Scientist: The target is the tRNA-splicing endonuclease subunit Sen15 domain-containing protein from Tieghemiomyces parasiticus: METHPLYPDVAACCQTYPANTAALFQVYCDLLLERKWPEVKAVGSARLGRAVVLGRSRDAPETQLIVPINATEDLSAGLLDLIHAEALVHGPAAVCTLAIVGDDLTVLYYRVQAGIGV

The starting design is a 68-residue minibinder: MIIVVEIGKGLWYRFYLPPTESGFRFMIILYKKVRELRRESKKRGVSDEEVIEAIIELIEELAEELNQ

In silico complex, binder last:
Amino acid sequence: METHPLYPDVAACCQTYPANTAALFQVYCDLLLERKWPEVKAVGSARLGRAVVLGRSRDAPETQLIVPINATEDLSAGLLDLIHAEALVHGPAAVCTLAIVGDDLTVLYYRVQAGIGV
Amino acid sequence: MIIVVEIGKGLWYRFYLPPTESGFRFMIILYKKVRELRRESKKRGVSDEEVIEAIIELIEELAEELNQ
């Protein structure tokens, strides 16, 4: 990972938030290289206590907040509320996406709708 | 909450989950089962359409269990 040519793009985030570095890097590379998104950047979130990915696909104008999550994590109650709050920083139309990443680096994406109650 | 999961390349399936720890646990469980299902289906040469149908059935089964 650290020897990969794209690792410098996430290095600062990985140093600040080391717990999910493999998941972060896998999502970053998947969006940038496999899906060829025109904008992909890793950013830290103090609110979430982790690094996340901001991106915009070629097919839609809105910014997506993509939260890499390791499949082995225990997720806290209310994390979704924090994710939605973090997405609003980047625009009222921002889309929240969770990316579940396993130990074989397979990724499954979930879009979640912000602000709508039960 | 409304969840849309990518069940195939460019194919998204919409369903509902409670916005709770149980909802997050469901996402992890579904991930693991989908990964296993895809591996098994590749070994057996099952069509993409059959895999997608199996994933949808799996989502509905797990969501029903969660709402009990």
């Amino acid at each position: 990972m650290e020897t990969h040519p794209l690792y410098p793009d996430v290095a600062a985030c990985c140093q600040t938030y080391p717990a999910n570095t493999a998941a972060l890097f896998q999502v970053y590379c998947d969006l940038l290289l496999e899906r060829k998104w025109p904008e992909v950047k890793a950013v830290g979130s103090a609110r979430l206590g982790r690094a996340v990915v901001l991106g915009r696909s070629r097919d839609a104008p809105e910014t997506q907040l993509i939260v890499p999550i390791n499949a082995t994590e225990d997720l806290s109650a209310g994390l979704l509320d924090l994710i939605h709050a973090e997405a609003l920083v980047h625009g009222p139309a921002a889309v929240c996406t969770l990316a579940i990443v396993g130990d074989d680096l397979t990724v499954l994406y979930y879009r979640v709708q912000a602000g709508i109650g039960v | 909450m409304i969840i849309v999961v990518e069940i195939g390349k460019g194919l998204w399936y919409r369903f509902y989950l409670p916005p709770t720890e149980s909802g997050f646990r469901f996402m992890i469980i579904l991930y693991k089962k989908v990964r296993e299902l895809r591996r098994e289906s590749k070994k057996r040469g099952v069509s993409d359409e059959e895999v997608i149908e199996a994933i949808i059935e799996l989502i509905e089964e797990l969501a029903e269990e969660l709402n009990q």

Where do they meet?

Colleague: The binder's first strand pairs with the target strand carrying Tyr109, Arg111 and Gln113. Its first helix covers a largely hydrophobic target surface that includes Leu75, Leu80, Ile100, Leu108 and Tyr110, and reaches the target's acidic Asp103 and Asp104. All the structures and binding effects we discuss are computed, not measured.

Scientist: Does proline in place of the binder's Glu6 compromise recognition of the target?

Colleague: Yes, predicted recognition suffers badly. Glu6, in the first strand, forms a salt bridge with target Arg35 and a backbone hydrogen bond with target Tyr109. The variant has no reliable placement, probably because proline lacks the amide hydrogen used in strand pairing.

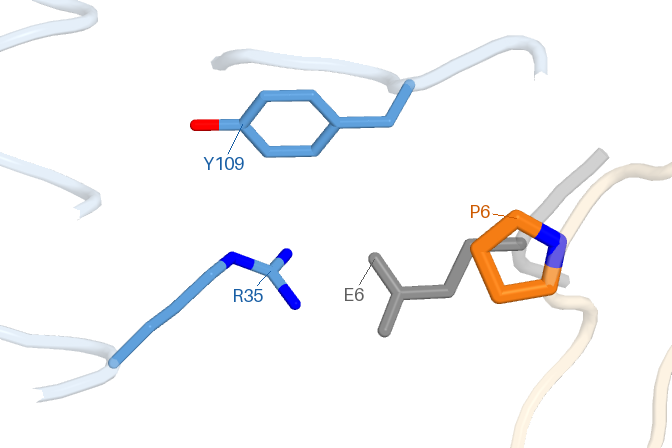
Proline (orange) in place of binder Glu6 (gray), with target Arg35 and Tyr109 (blue). These views use one predicted model apiece and draw its polar contacts as dashes; a bond that most other predictions lack is treated as absent in the text.

Scientist: Should I expect aspartate in place of Glu6, with asparagine in place of Pro19, to boost binding?

Colleague: No, expect little change. Aspartate is shorter but still acidic, and keeps both the salt bridge and the backbone bond. Asn19, in a binder loop, only grazes target Leu80.

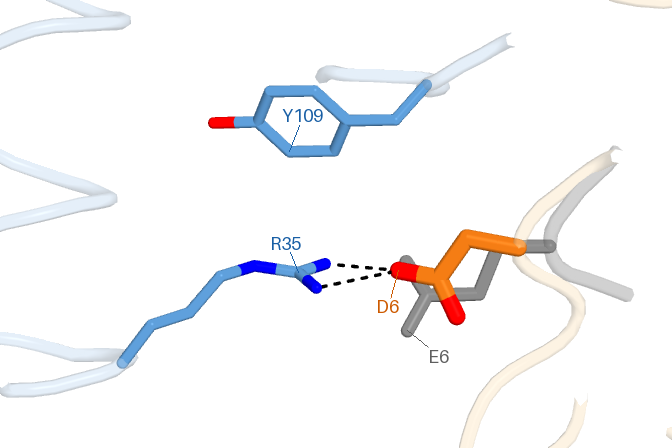
Aspartate in place of binder Glu6, with target Arg35 and Tyr109.

Scientist: Is it an upgrade to put methionine in place of Val5, glutamine in place of Phe24 and arginine in place of Lys32?

Colleague: No, more of a predicted sidegrade. Met5 rests on target Leu108 and Tyr110 as valine does. In the helix, Gln24 trades much of phenylalanine's leucine packing for hydrogen bonds to the backbone of target Ser76 and Leu80, while Arg32 bonds to that of target Ala71. Gains and losses may cancel.

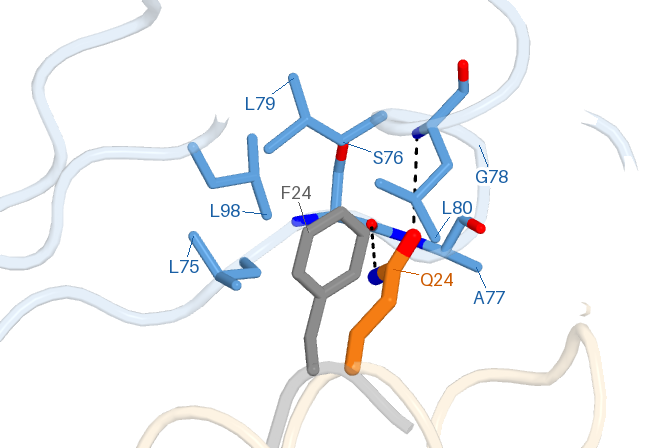
Glutamine in place of binder Phe24, with target Leu75, Ser76, Leu79, Leu80 and Leu98.

Scientist: Is a variant with leucine in place of Met27, arginine in place of Leu30 and tryptophan in place of Tyr31 a stronger binder than the working design?

Colleague: No, it is predicted to be far weaker, with no dependable bound arrangement. The original Met27 and Leu30 lie against target Tyr110, while Tyr31 fits among target Ala71, Ile100 and Leu108 and hydrogen-bonds to the backbone of Gly102 and Thr106. Added charge or bulk could spoil this helix face, but no single change can be blamed.

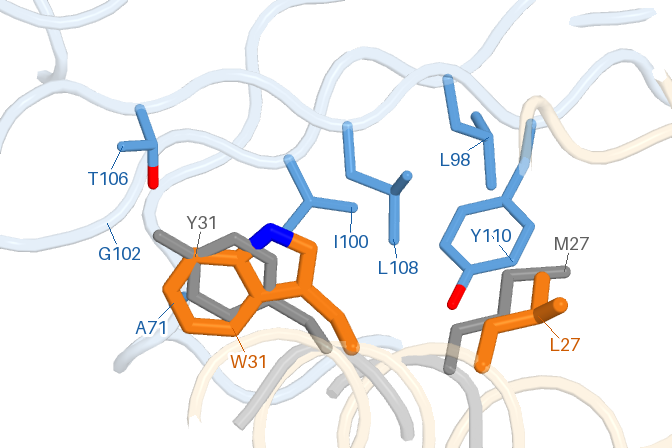
Tryptophan in place of binder Tyr31 and leucine in place of Met27, with target Ile100, Gly102, Thr106 and Tyr110.

Scientist: Does glutamate in place of both Val5 and Phe24, with methionine in place of Tyr31, strengthen or weaken the complex?

Colleague: It weakens the modelled complex greatly, leaving no trustworthy placement. Two charges replace side chains that face target leucines, and methionine lacks tyrosine's hydrogen-bonding hydroxyl. Any of these could contribute.

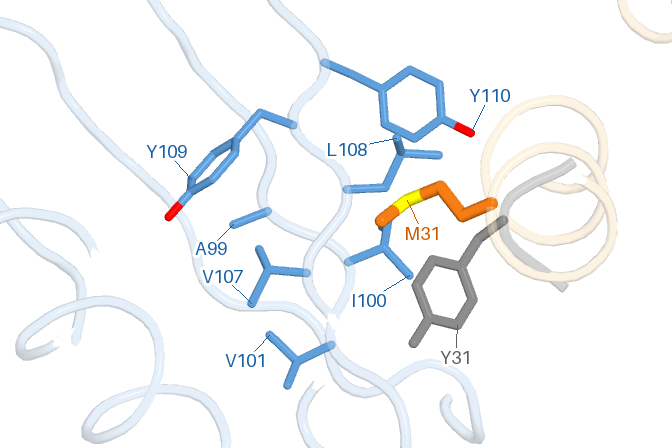
Methionine in place of binder Tyr31, laid onto the earlier design's pose, with target Ile100, Leu108 and Tyr110.

Scientist: With tyrosine in place of Arg39, does the variant bind more tightly?

Colleague: No, about as tightly in the prediction. The helix loses a salt bridge to target Asp104, and tyrosine finds no lasting partner. Binder Arg35 also pairs with Asp104, which may make Arg39 dispensable.

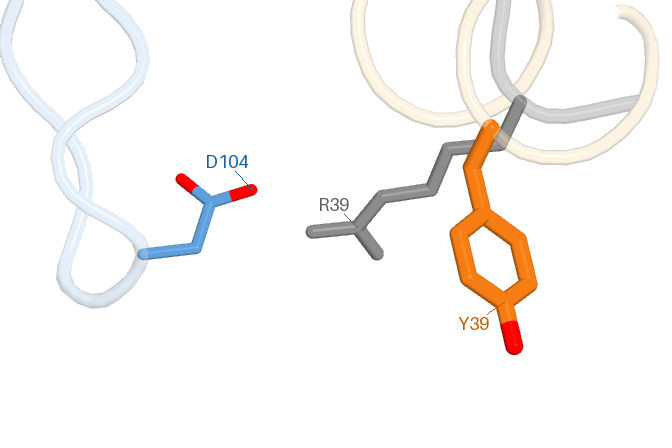
Tyrosine in place of binder Arg39, with target Asp104.

Scientist: Does glutamate in place of Val4 compromise recognition?

Colleague: No, predicted recognition improves. This strand position keeps its backbone bond to target Arg111, and the longer, acidic side chain now also lies along that arginine and forms a salt bridge with it. That likely explains the gain, and Glu4 enters the working design.

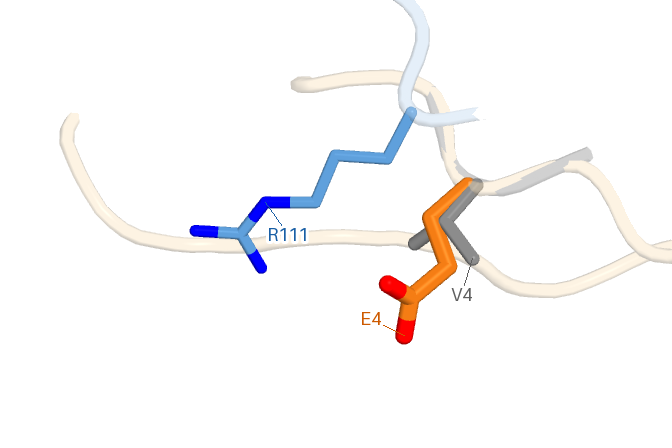
Glutamate in place of binder Val4, with target Arg111.

Scientist: Should I expect isoleucine in place of Val34 to boost binding?

Colleague: No, expect much the same. Valine meets target Leu108 from the helix, and isoleucine, though larger, only brushes it.

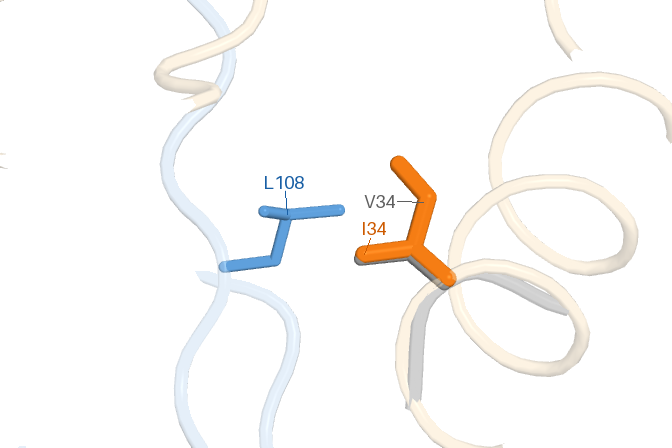
Isoleucine in place of binder Val34, with target Leu108.

Scientist: Is alanine in place of Pro19 an upgrade?

Colleague: No, it is modelled as a sidegrade. The loop proline has no persistent contact and alanine scarcely reaches target Ala77, so this position seems peripheral.

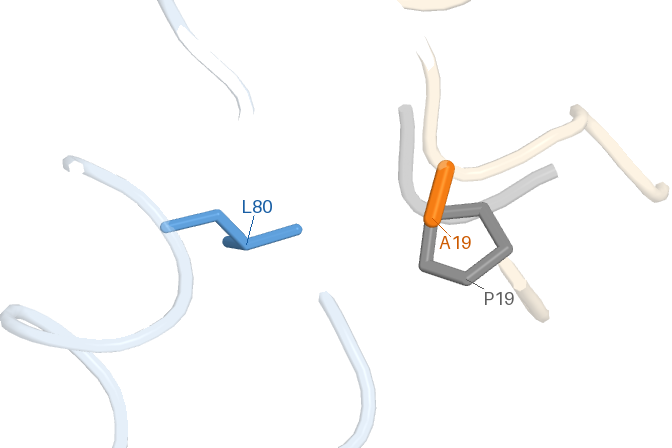
Alanine in place of binder Pro19, with target Leu80.

Scientist: Do arginine in place of Glu4, tyrosine in place of Phe24 and valine in place of Ile28 make a stronger binder?

Colleague: No, a roughly equivalent one by prediction. Arg4 keeps the backbone bond to target Arg111 but loses the salt bridge, and the smaller Val28 loses target Leu75 and Ile100. Tyr24 may compensate by adding packing against target Ser76 and Ala77 and a hydrogen bond to the Leu80 backbone. The working design keeps Glu4.

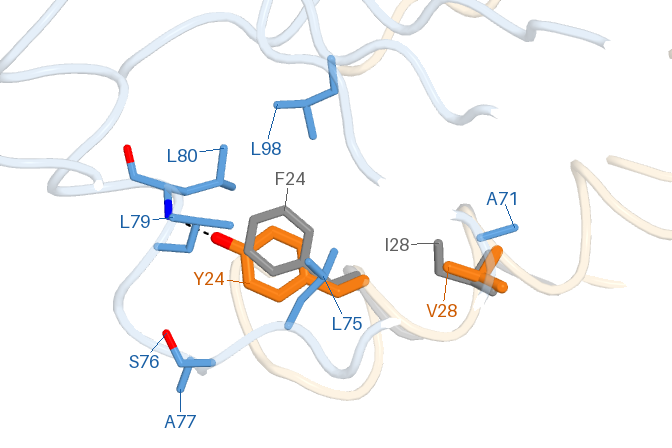
Tyrosine in place of binder Phe24 and valine in place of Ile28, with target Ala71, Leu75, Ser76, Ala77 and Leu80.

Scientist: Do phenylalanine in place of Glu6, glutamate in place of Leu30 and asparagine in place of binder Arg35 strengthen or weaken the complex?

Colleague: They are predicted to weaken it severely, and no convincing complex emerges. The changes remove the charged partners of target Arg35, Asp103 and Asp104, and put an acid where leucine meets target Tyr110. Their effects can't be separated here.

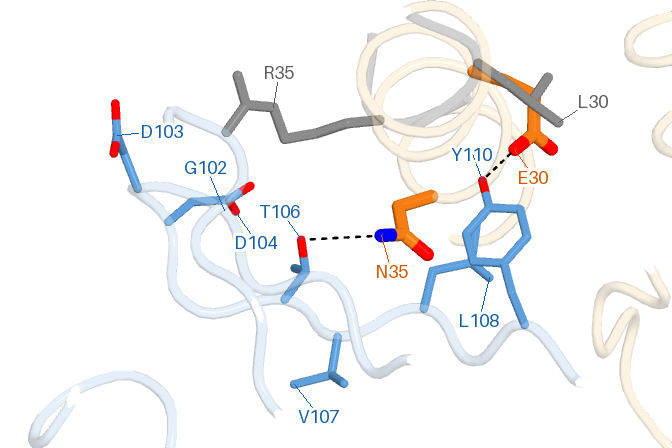
Asparagine in place of binder Arg35 and glutamate in place of Leu30, with target Asp103, Asp104, Leu108 and Tyr110.

Scientist: With leucine in place of each of Phe24, Met27 and Lys32, does the variant bind more tightly than the working design?

Colleague: Yes, it is predicted to, and all three carry forward. Leu24 keeps target Leu75 and exchanges Leu80 for Ser76 and Ala77. Leu27 keeps target Tyr110 and exchanges Leu98 for Leu75. Leu32 gives up lysine's faint touch on target Ala71. The helix may sit better, but these contacts don't clearly explain the gain.

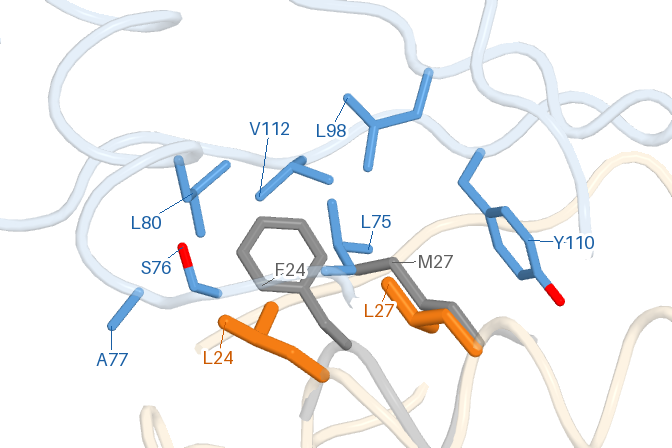
Leucine in place of binder Phe24 and Met27, with target Leu75, Ser76, Ala77, Leu98 and Tyr110.

Scientist: Does valine in place of Glu6 compromise recognition?

Colleague: Yes, predicted recognition is compromised. The backbone bond to target Tyr109 survives, but the salt bridge to target Arg35 goes, as does binder Trp12's packing against Tyr109. Since aspartate is tolerated here, the negative charge appears to matter.

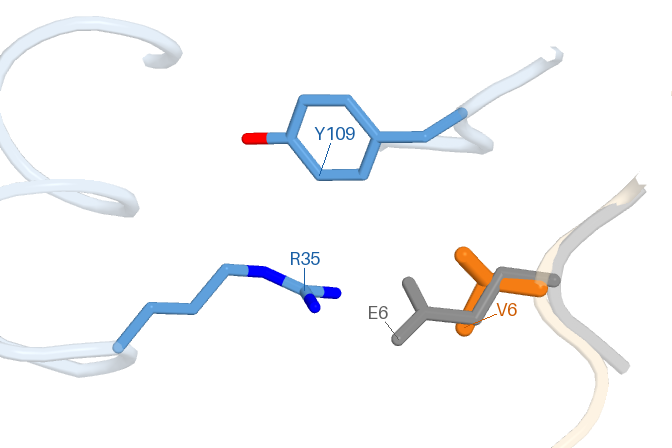
Valine in place of binder Glu6, with target Arg35 and Tyr109.

Scientist: Should I expect a boost from arginine in place of Lys9?

Colleague: No, expect no real change. Unlike lysine, this loop arginine forms a salt bridge with target Glu34, but such a pair may be worth little if water competes for it.

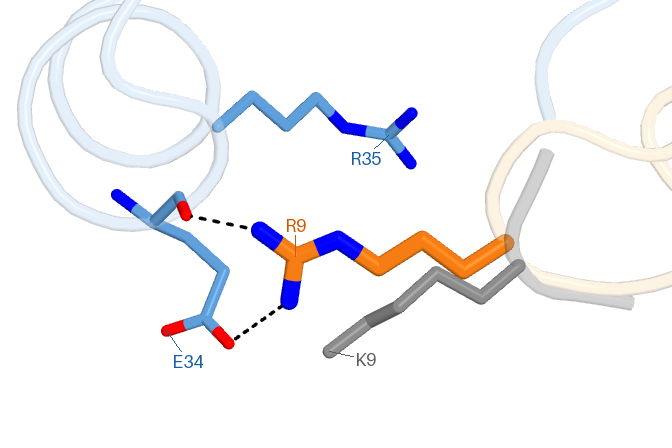
Arginine in place of binder Lys9, with target Glu34 and Arg35.

Scientist: Is leucine in place of Ile28, with valine in place of Leu30, an upgrade?

Colleague: No, a predicted downgrade. Leu28 keeps target Ala71 but loses Ile100, and the shorter Val30 only skims target Leu108 and Tyr110. Both remain hydrophobic, so shape and reach probably count too.

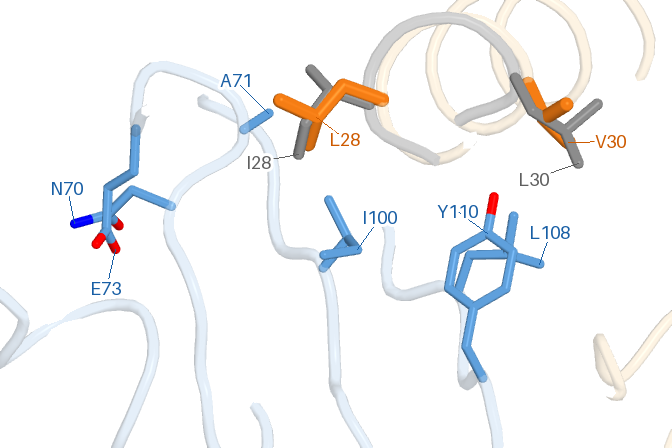
Leucine in place of binder Ile28 and valine in place of Leu30, with target Ala71, Ile100, Leu108 and Tyr110.

Scientist: Is a variant with threonine in place of Val5, leucine in place of Ile28 and leucine in place of binder Arg35 a stronger binder?

Colleague: No, it is computed to be much weaker. Leu35 cannot form the salt bridges to target Asp103 and Asp104. Thr5 leaves target Leu108 and bonds to the Tyr109 backbone, while binder Glu6 loses its own bond there. Leu28 exchanges target Ala71 for Leu75. Lost charge pairing and a disturbed strand are both plausible causes.

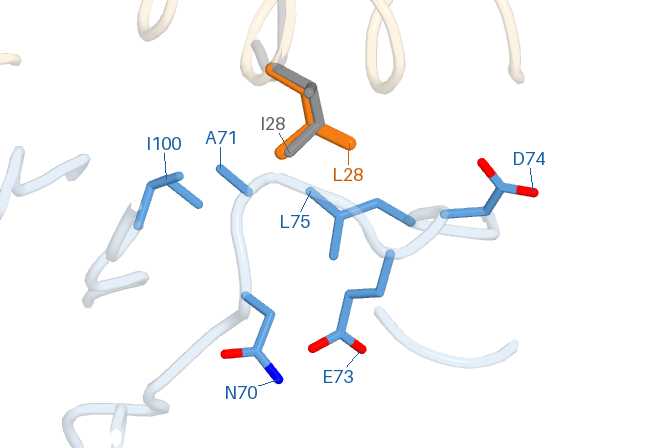
Leucine in place of binder Ile28, with target Ala71, Leu75 and Ile100.

Scientist: Do proline in place of Arg25 and methionine in place of Leu30 strengthen or weaken the complex?

Colleague: They strengthen the predicted complex, and both are kept. Pro25 settles against target Leu75, whereas arginine has no stable contact, and Met30 retains the packing on target Tyr110. Proline may be tolerated because it lies near the start of the helix. Binder Leu24 also shifts from target Leu75 and Ser76 to Leu79, and binder Tyr31 gains a hydrogen bond to target Thr106, so the pair may reseat the helix.

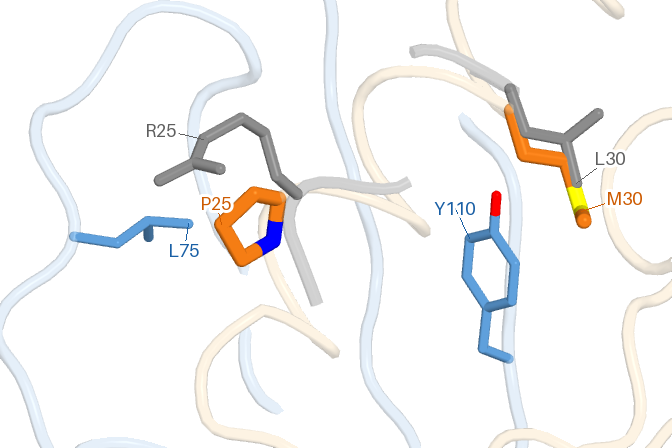
Methionine in place of binder Leu30 and proline in place of Arg25, with target Leu75 and Tyr110.

Scientist: Which design is best overall?

Colleague: That one, carrying Glu4, Leu24, Pro25, Leu27, Met30 and Leu32. It has a confidently modelled interface and is predicted to bind far better than the start: MIIEVEIGKGLWYRFYLPPTESGLPFLIIMYLKVRELRRESKKRGVSDEEVIEAIIELIEELAEELNQ

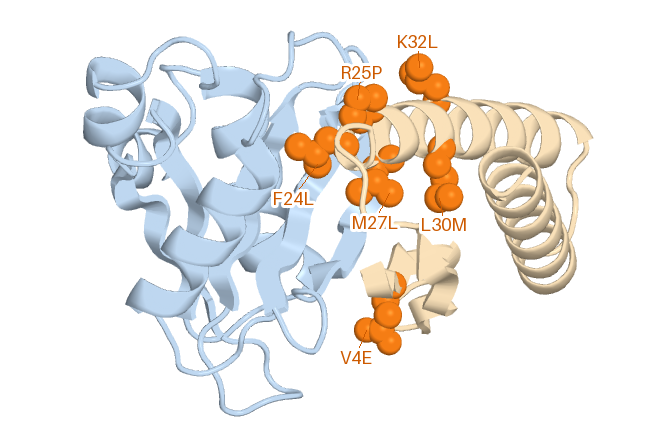
The final complex, with the target pale blue, the binder pale orange and side chains that differ from the start as orange spheres.

Scientist: So what does this target want from a binder?

Colleague: The predictions favor a strand paired through binder positions 2, 4 and 6, with acids at 4 and 6 facing target Arg111 and Arg35, and a hydrophobic residue at 5 against target Leu108 and Tyr110. On the helix, they favor nonpolar side chains at 24, 25, 27, 28 and 30, though 24 also accepts glutamine or tyrosine alongside other changes. They favor keeping binder Tyr31 for packing and hydrogen bonds, and binder Arg35 for the acidic loop, although neither is changed alone.

They argue against proline or loss of the acid at 6 and, on the evidence of combined changes, against charges at 5, 24 or 30 and leucine at 28 with valine at 30. Salt bridges from binder positions 9 and 39 appear to add little.